# Reading a nanobody interface, replacement by replacement

The starting design was a 126-residue nanobody (VHH) set against a putative pre-16S rRNA nuclease from Candidatus Woesebacteria. All structures and binding effects described here were computed, not measured.

Target sequence: MKILGVDYGRKKIGLALAEGPLAEPFLVVRGKSPEELKRKVAQIVEKEAIDKIVMGISEGEMAKETKIFGESLKRKLNIPLEFFDETLTSQDATHLSILAGVKRQKRKSFEDAYAASLMLQSYLERSQNV

Starting nanobody: QVQLQESGGGLVQAGGSLRLSCAASGNTDSIVRMGWYRQAPGKERELVASIAELGGTLYADSVKGRFTISRDNAKNTVYLQMNSLKPEDTAVYYCAALLMYPENGDPDIYRFEYYWGQGTQVTVSS

Predicted structure:
């Protein structure tokens, strides 16, 4: 089962991939609009034969945009898509440690894909509590 | 695009020390982190320690204070110093390098990819 983790942004999306219990950073995709980003993500989902999408979601105005994007993507792809609440995770300390020592010009792309991987990893671990 | 050569595993008694080495060759300019994962029999592969290009480190809680990761940038080599070893540290240890590069030259898509060594056995006897 291939699961794609998505860290949504208006111009840039971080992607993570899991084929087993370990989530890994996968891609960062840039686009000029949510529609362009949706098309690019849909192409990746088809090319990689993704079985399920997990979208990280937290509080605030970006949460509304994330839900709109996720519902639109779900309609386009017709595969399972789940929103995962990452508000109560302890990822912040790990995230800072990972970014320390990455060269400045690489940091933003690295940050987005790694954030997606940490979110997806949390999802996998909570799903295994049953 | 990257080849990883590991060394330094073996058998050691509890309380002892080992030092693992991993040399990277090939497209090493694309490496953003290198590190060590381990897999014990019947368990999932887990992160042990990793280090970024400029020295930022991350450790699993189970090894903090006992293991130290370091990097020689001139040799593209990382080291894992493992002190105060315990039987529960017994596992195959894999060197890993995380690369970041443009997908097919597309400036709008960056690919992340792990490259793995073949693994080295560490066995800690009681």
């Amino acid at each position: 089962m291939k699961i794609l983790g998505v860290d949504y942004g208006r111009k840039k999306i971080g992607l993570a991939l899991a084929e087993g219990p370990l989530a890994e950073p996968f891609l960062v995709v840039r686009g000029k609009s949510p529609e362009e980003l949706k098309r690019k993500v849909a192409q990746i989902v088809e090319k990689e034969a993704i079985d399920k999408i997990v979208m990280g979601i937290s509080e605030g105005e970006m949460a509304k945009e994330t839900k709109i994007f996720g519902e639109s993507l779900k309609r386009k792809l017709n595969i399972p898509l789940e929103f995962f609440d990452e508000t109560l995770t302890s990822q912040d300390a790990t995230h800072l440690s990972i970014l320390a020592g990455v060269k400045r010009q690489k940091r933003k792309s690295f940050e987005d894909a790694y954030a997606a991987s940490l979110m997806l990893q949390s999802y996998l671990e909570r799903s295994q509590n049953v | 695009q990257v080849q990883l050569q590991e060394s330094g595993g073996g058998l050691v008694q509890a309380g002892g020390s080992l030092r693992l080495s991993c040399a990277a060759s090939g497209n090493t300019d694309s490496i953003v982190r290198m590190g060590w994962y381990r897999q014990a029999p019947g368990k999932e592969r887990e992160l042990v320690a990793s280090i970024a290009e400029l020295g930022g480190t991350l450790y699993a809680d189970s090894v903090k204070g006992r293991f130290t990761i370091s990097r020689d940038n001139a040799k593209n080599t990382v080291y894992l110093q493992m002190n105060s070893l315990k039987p529960e540290d017994t596992a195959v240890y894999y060197c890993a390098a995380l690369l970041m590069y443009p997908e097919n030259g597309d400036p709008d898509i960056y690919r992340f990819e792990y490259y793995w060594g073949q693994g080295t056995q560490v066995t800690v006897s009681s």

Residues are numbered sequentially along each chain, without an antibody numbering scheme. The binder's CDR3 ran alongside the target strand from Glu24 to Arg30, making backbone hydrogen bonds, and also reached the helix carrying target Phe110. CDR1 and CDR2 met the target between Thr94 and Phe110. Each step changed the binder's parent sequence, meaning the best design up to that point.

## 1. Position 98

With Leu98→Ile, the design scored below its parent. This CDR3 leucine had rested against target Phe110 and Tyr114, and the variant yielded no reliable pose. Isoleucine branches closer to the backbone, which may have suited that aromatic surface less well.

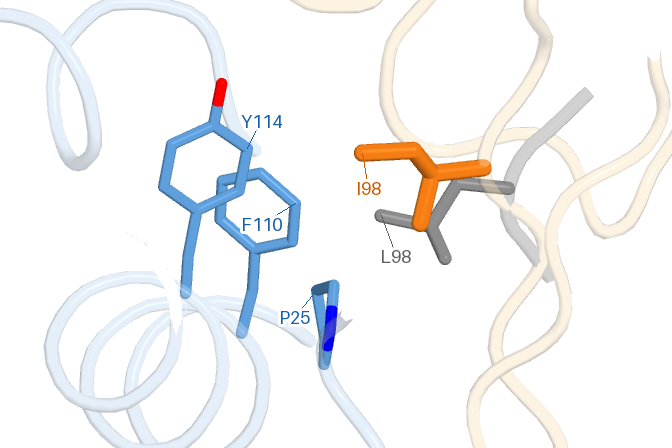
Leu98→Ile beside target Pro25, Phe110 and Tyr114, with the old side chain gray, the new one orange and target residues blue. Dashes in these pictures mark polar contacts in a single prediction; the text counts only contacts that most of the models share.

## 2. Position 112

Phe112→Ile made the modelled interface deteriorate. The CDR3 ring had bridged target strand residues Pro25 through Val28 and helix residues Phe110 and Ala113. Isoleucine kept the backbone hydrogen bond to target Phe26 but no longer packed against Phe26, Leu27 or Val28, suggesting that it underfilled this hydrophobic site.

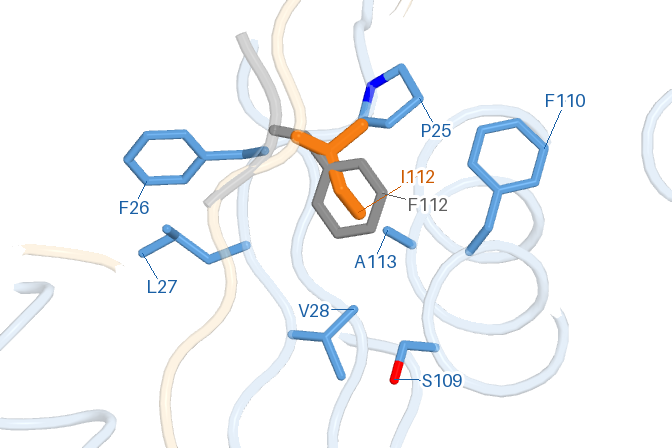
Phe112→Ile among target Pro25 through Val28, Phe110 and Ala113.

## 3. Positions 52, 53 and 100

Ala52→Leu + Glu53→Gln + Met100→Ile was predicted to bind much more weakly. In CDR2, Ala52 had touched target Gly101, and Glu53 had formed a salt bridge with target Lys106. CDR3's Met100 had lain against target Lys106, Ser109 and Phe110. No dependable pose emerged, and added bulk, lost charge and altered branching could each have contributed.

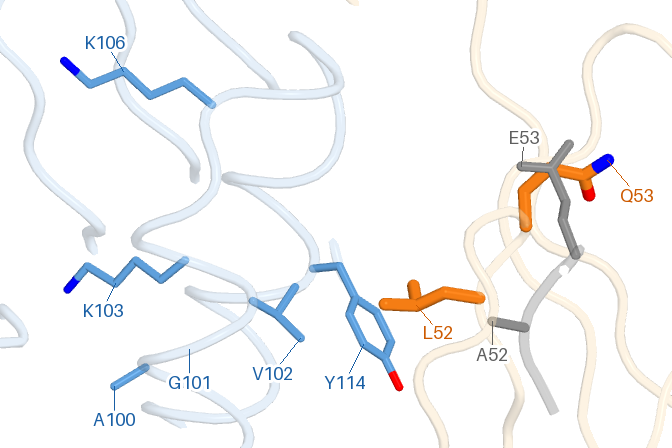
Ala52→Leu and Glu53→Gln near target Gly101, Lys103 and Lys106.

## 4. Position 110

Tyr110→Leu improved the modelled interface, and the variant became the parent sequence. Both residues joined CDR3 to target Val28 through a backbone hydrogen bond, so the ring was apparently dispensable. Elsewhere, binder Ile31 gained a backbone hydrogen bond to target Lys106, while binder Met100 left target Phe110. These contacts did not clearly explain the gain.

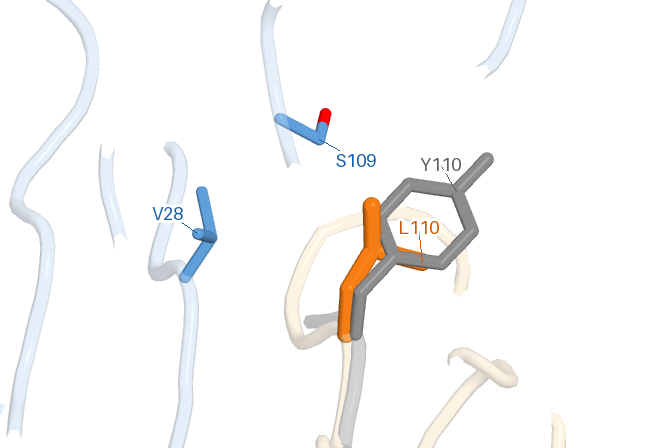
Tyr110→Leu beside target Val28 and Ser109.

## 5. Position 111

Arg111→Asn underperformed badly in silico. The CDR3 arginine had lain against target Leu27, and the variant could not be placed with confidence. Arginine's long hydrocarbon stem can cover a hydrophobic neighbour, a job that short, polar asparagine probably could not do.

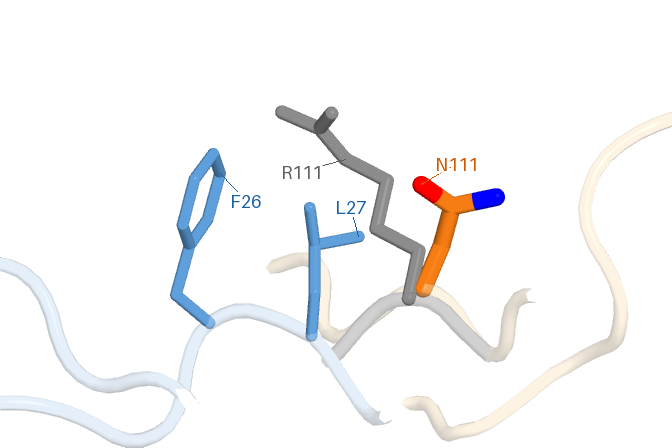
Arg111→Asn beside target Phe26 and Leu27.

## 6. Position 112

The Phe112→Trp variant was far inferior by the score. No trustworthy pose replaced phenylalanine's fit between the target's strand and helix. Tryptophan may have been too large for that space. Together with step 2, this suggested a site selective for size and shape.

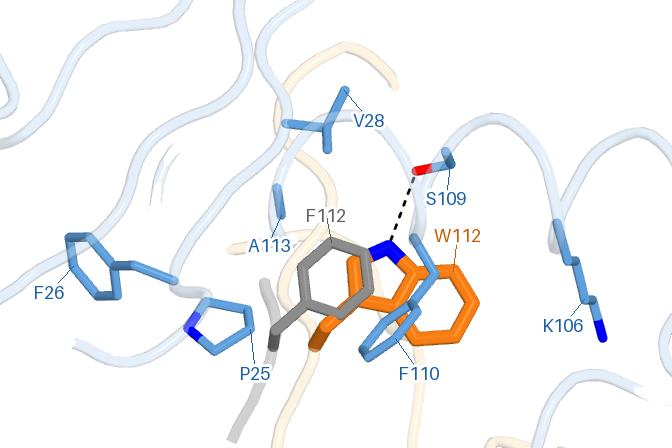
Phe112→Trp near target Pro25, Phe26, Val28, Phe110 and Ala113.

## 7. Positions 56, 57 and 108

Gly56→Trp + Thr57→Leu + Asp108→Tyr scored far below the parent. In CDR2, Gly56 had only grazed target Ala100 and Gly101, and Thr57 target Ser97. CDR3's Asp108 had bonded to the backbone of target Arg30 and formed a salt bridge with target Lys40. With no reliable pose, crowding and the loss of that charge were both possible causes.

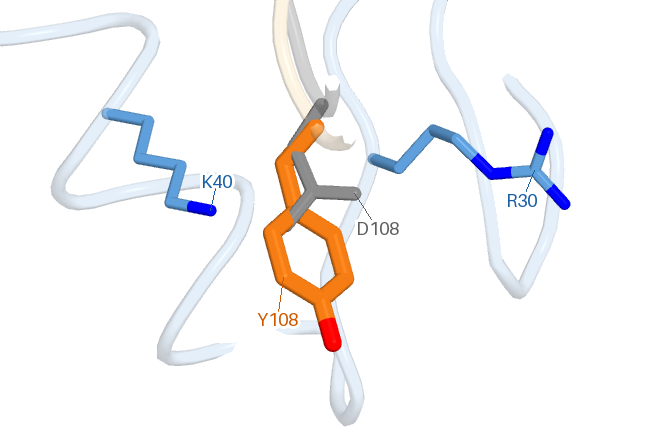
Asp108→Tyr beside target Arg30 and Lys40.

## 8. Position 110

Leu110→Asn left the score essentially unchanged, so leucine stayed. Asparagine preserved the backbone bond to target Val28 and added a hydrogen bond to target Ser109, while binder Leu58 lost contact with target Ile98. The position evidently tolerated a polar side chain, though an extra hydrogen bond brought no net gain.

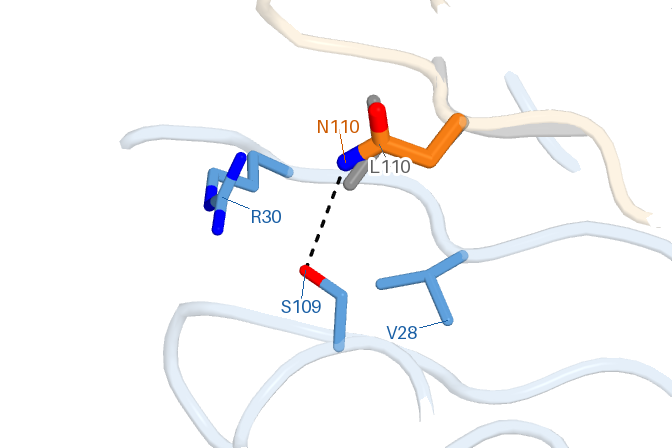
Leu110→Asn near target Val28, Arg30 and Ser109.

## 9. Positions 58, 108 and 112

For Leu58→Gly + Asp108→Gly + Phe112→Leu, the prediction was weaker binding. CDR2's position 58 gave up its packing against target Ile98. Gly108 kept the backbone bond to target Arg30 but lost the salt bridge to target Lys40, and Leu112 no longer reached target Val28. Every replacement trimmed away a contact, so none could be blamed alone.

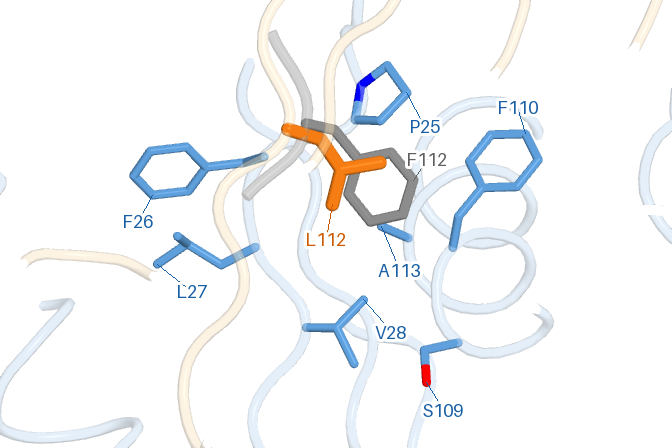
Phe112→Leu among target Pro25 through Val28, Phe110 and Ala113.

## 10. Positions 58, 104 and 110

Leu58→Ala + Asn104→Gly + Leu110→Glu scored about level with the parent, which was retained. Alanine still touched target Ile98, CDR3's position 104 had no steady target contact either way, and glutamate kept the backbone bond to target Val28. The existing contacts at these positions thus survived, although offsetting effects could not be excluded.

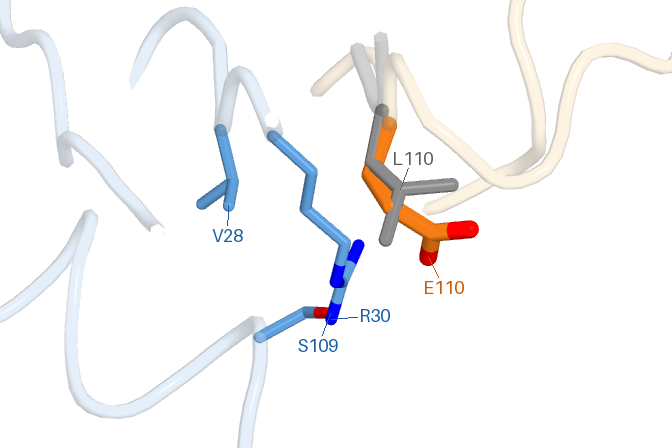
Leu110→Glu near target Val28, Arg30 and Ser109.

## 11. Position 56

The modelled interface deteriorated with Gly56→Ile. Isoleucine packed against target Gly101, which glycine had only brushed. However, CDR1 lost its hydrogen bonds from Asp29 and Ile31 to target Lys106, and from Arg33 to the backbone of target Ile98. Added bulk in CDR2 may have shifted the neighbouring loop's seating.

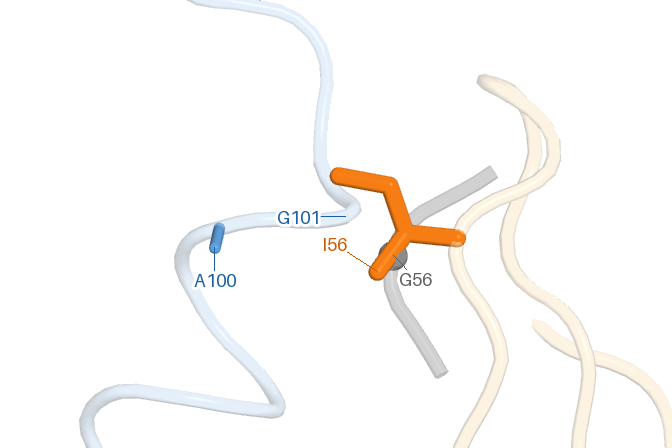
Gly56→Ile beside target Ala100 and Gly101.

## 12. Position 33

Arg33→Leu was predicted to bind much more tightly and was carried forward. The CDR1 arginine had touched target Ile98 and Phe110 and hydrogen-bonded to the Ile98 backbone. Leucine kept only the Ile98 packing, but CDR2 gained contacts: Ala52 with target Ile98, Leu58 with target His95, and Glu53 with the backbone of target Gly101. A compact, uncharged side chain probably suited this hydrophobic patch and let CDR2 settle closer.

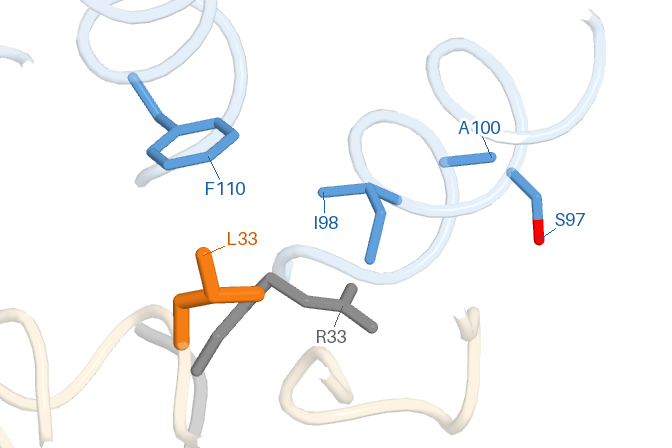
Arg33→Leu near target Ser97, Ile98, Ala100 and Phe110.

## 13. Position 52

Ala52→Ile scored far below the new parent. Alanine had fitted against target Ile98 and Gly101, whereas isoleucine met Ile98 and Leu99. Binder Leu33 moved from target Ile98 to Phe110, and binder Glu53 lost its hydrogen bonds to the backbone of target Gly101 and Lys103. The larger side chain seemed to wedge the loops apart.

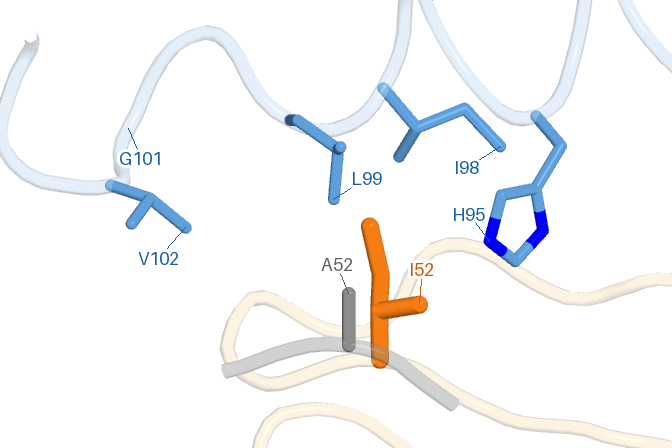
Ala52→Ile near target Ile98, Leu99 and Gly101.

## 14. Position 111

Arg111→Glu underperformed in silico. Glutamate still lay against target Leu27, so that contact alone was insufficient, and binder Asp108 came close to the similarly charged target Glu36. Since asparagine had also fared poorly, arginine's length, its positive charge or both probably mattered.

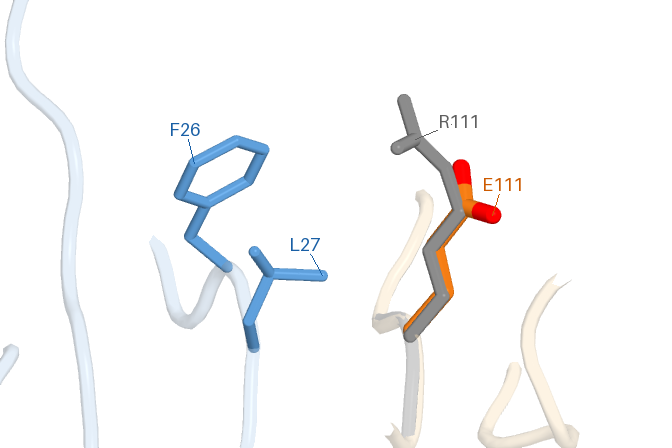
Arg111→Glu beside target Phe26 and Leu27.

## 15. Position 53

Glu53→Ile was inferior by the score. Glutamate had hydrogen-bonded to the backbone of target Gly101 and Lys103, packed against Lys103 and paired with Lys106. Isoleucine made only glancing contact, and binder Ala52 and Leu58 came away from target Ile98. A branched hydrophobic residue appeared ill suited to this lysine-rich stretch.

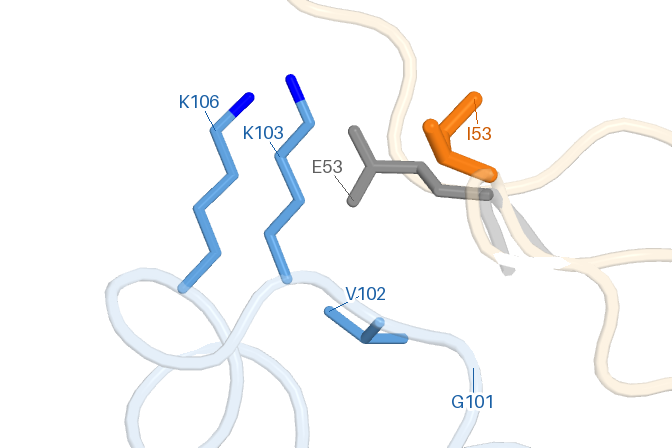
Glu53→Ile near target Gly101, Lys103 and Lys106.

## 16. Positions 30, 53 and 110

Ser30→Lys + Glu53→Asp + Leu110→Asp outperformed the parent in silico and replaced it. CDR1's position 30 only skimmed target Lys106, before and after. Asp53 retained the backbone bond to target Gly101 and the packing against Lys103, but lost the Lys103 hydrogen bond and the Lys106 salt bridge. Asp110 kept its backbone bond to target Val28, adding a salt bridge with target Arg30 and a hydrogen bond to Ser109. That charge pairing was a plausible benefit, but no replacement was tested alone.

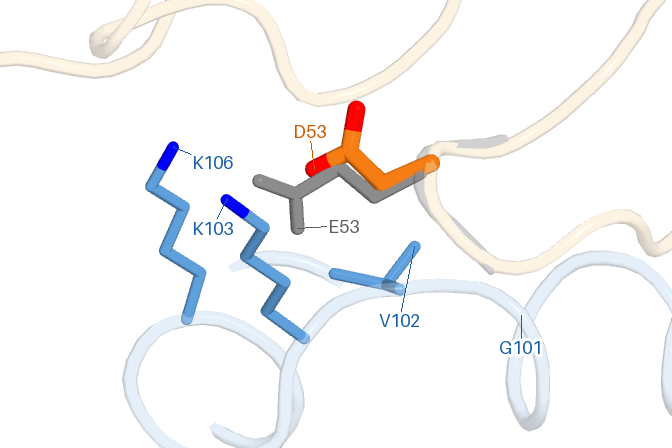
Glu53→Asp near target Gly101, Lys103 and Lys106.

## 17. Position 114

Weaker binding was predicted for Tyr114→Trp. Both rings lay against target Glu24 at the end of CDR3, but with tryptophan the binder's framework residues Tyr37 and Arg45 lost contact with target Leu22. The larger ring may have pushed the framework away.

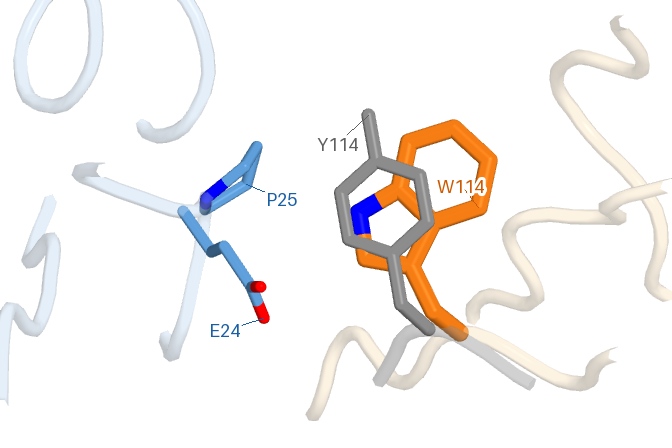
Tyr114→Trp beside target Glu24 and Pro25.

## What the predictions favored

The best design came from step 16. It differed from the start by Ser30→Lys + Arg33→Leu + Glu53→Asp + Tyr110→Asp, scored far above it and had a confidently predicted interface.

Final nanobody: QVQLQESGGGLVQAGGSLRLSCAASGNTDKIVLMGWYRQAPGKERELVASIADLGGTLYADSVKGRFTISRDNAKNTVYLQMNSLKPEDTAVYYCAALLMYPENGDPDIDRFEYYWGQGTQVTVSS

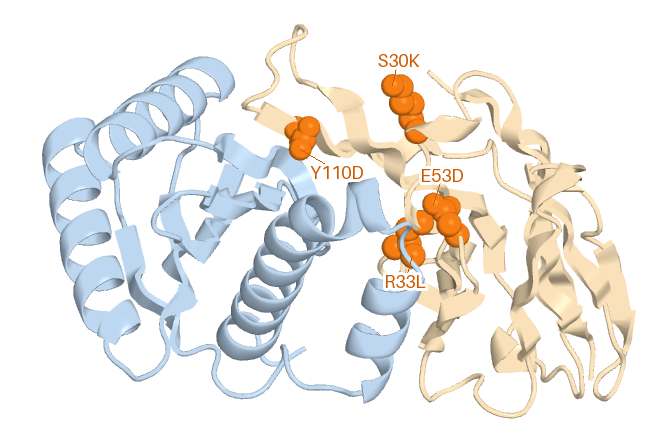
The whole final complex, with the target pale blue, the binder pale orange and side chains that differ from the start as orange spheres.

Along the target's strand, the predictions favored backbone pairing through binder positions 108, 110 and 112. Phenylalanine at 112 filled the space between strand and helix best, and arginine at 111 was preferred over target Leu27. Position 110 was tolerant, with aspartate able to reach target Arg30. Asp108 paired with target Lys40, though its contribution was never isolated.

Around target Ile98 and Gly101, the models favored leucine at binder position 33, small residues at 52 and 56, and an acidic residue at 53. Binder Leu98 was best kept against target Phe110. The changes to avoid were added bulk at binder positions 52, 56, 112 and 114, isoleucine at 53, 98 or 112, and asparagine or glutamate at 111.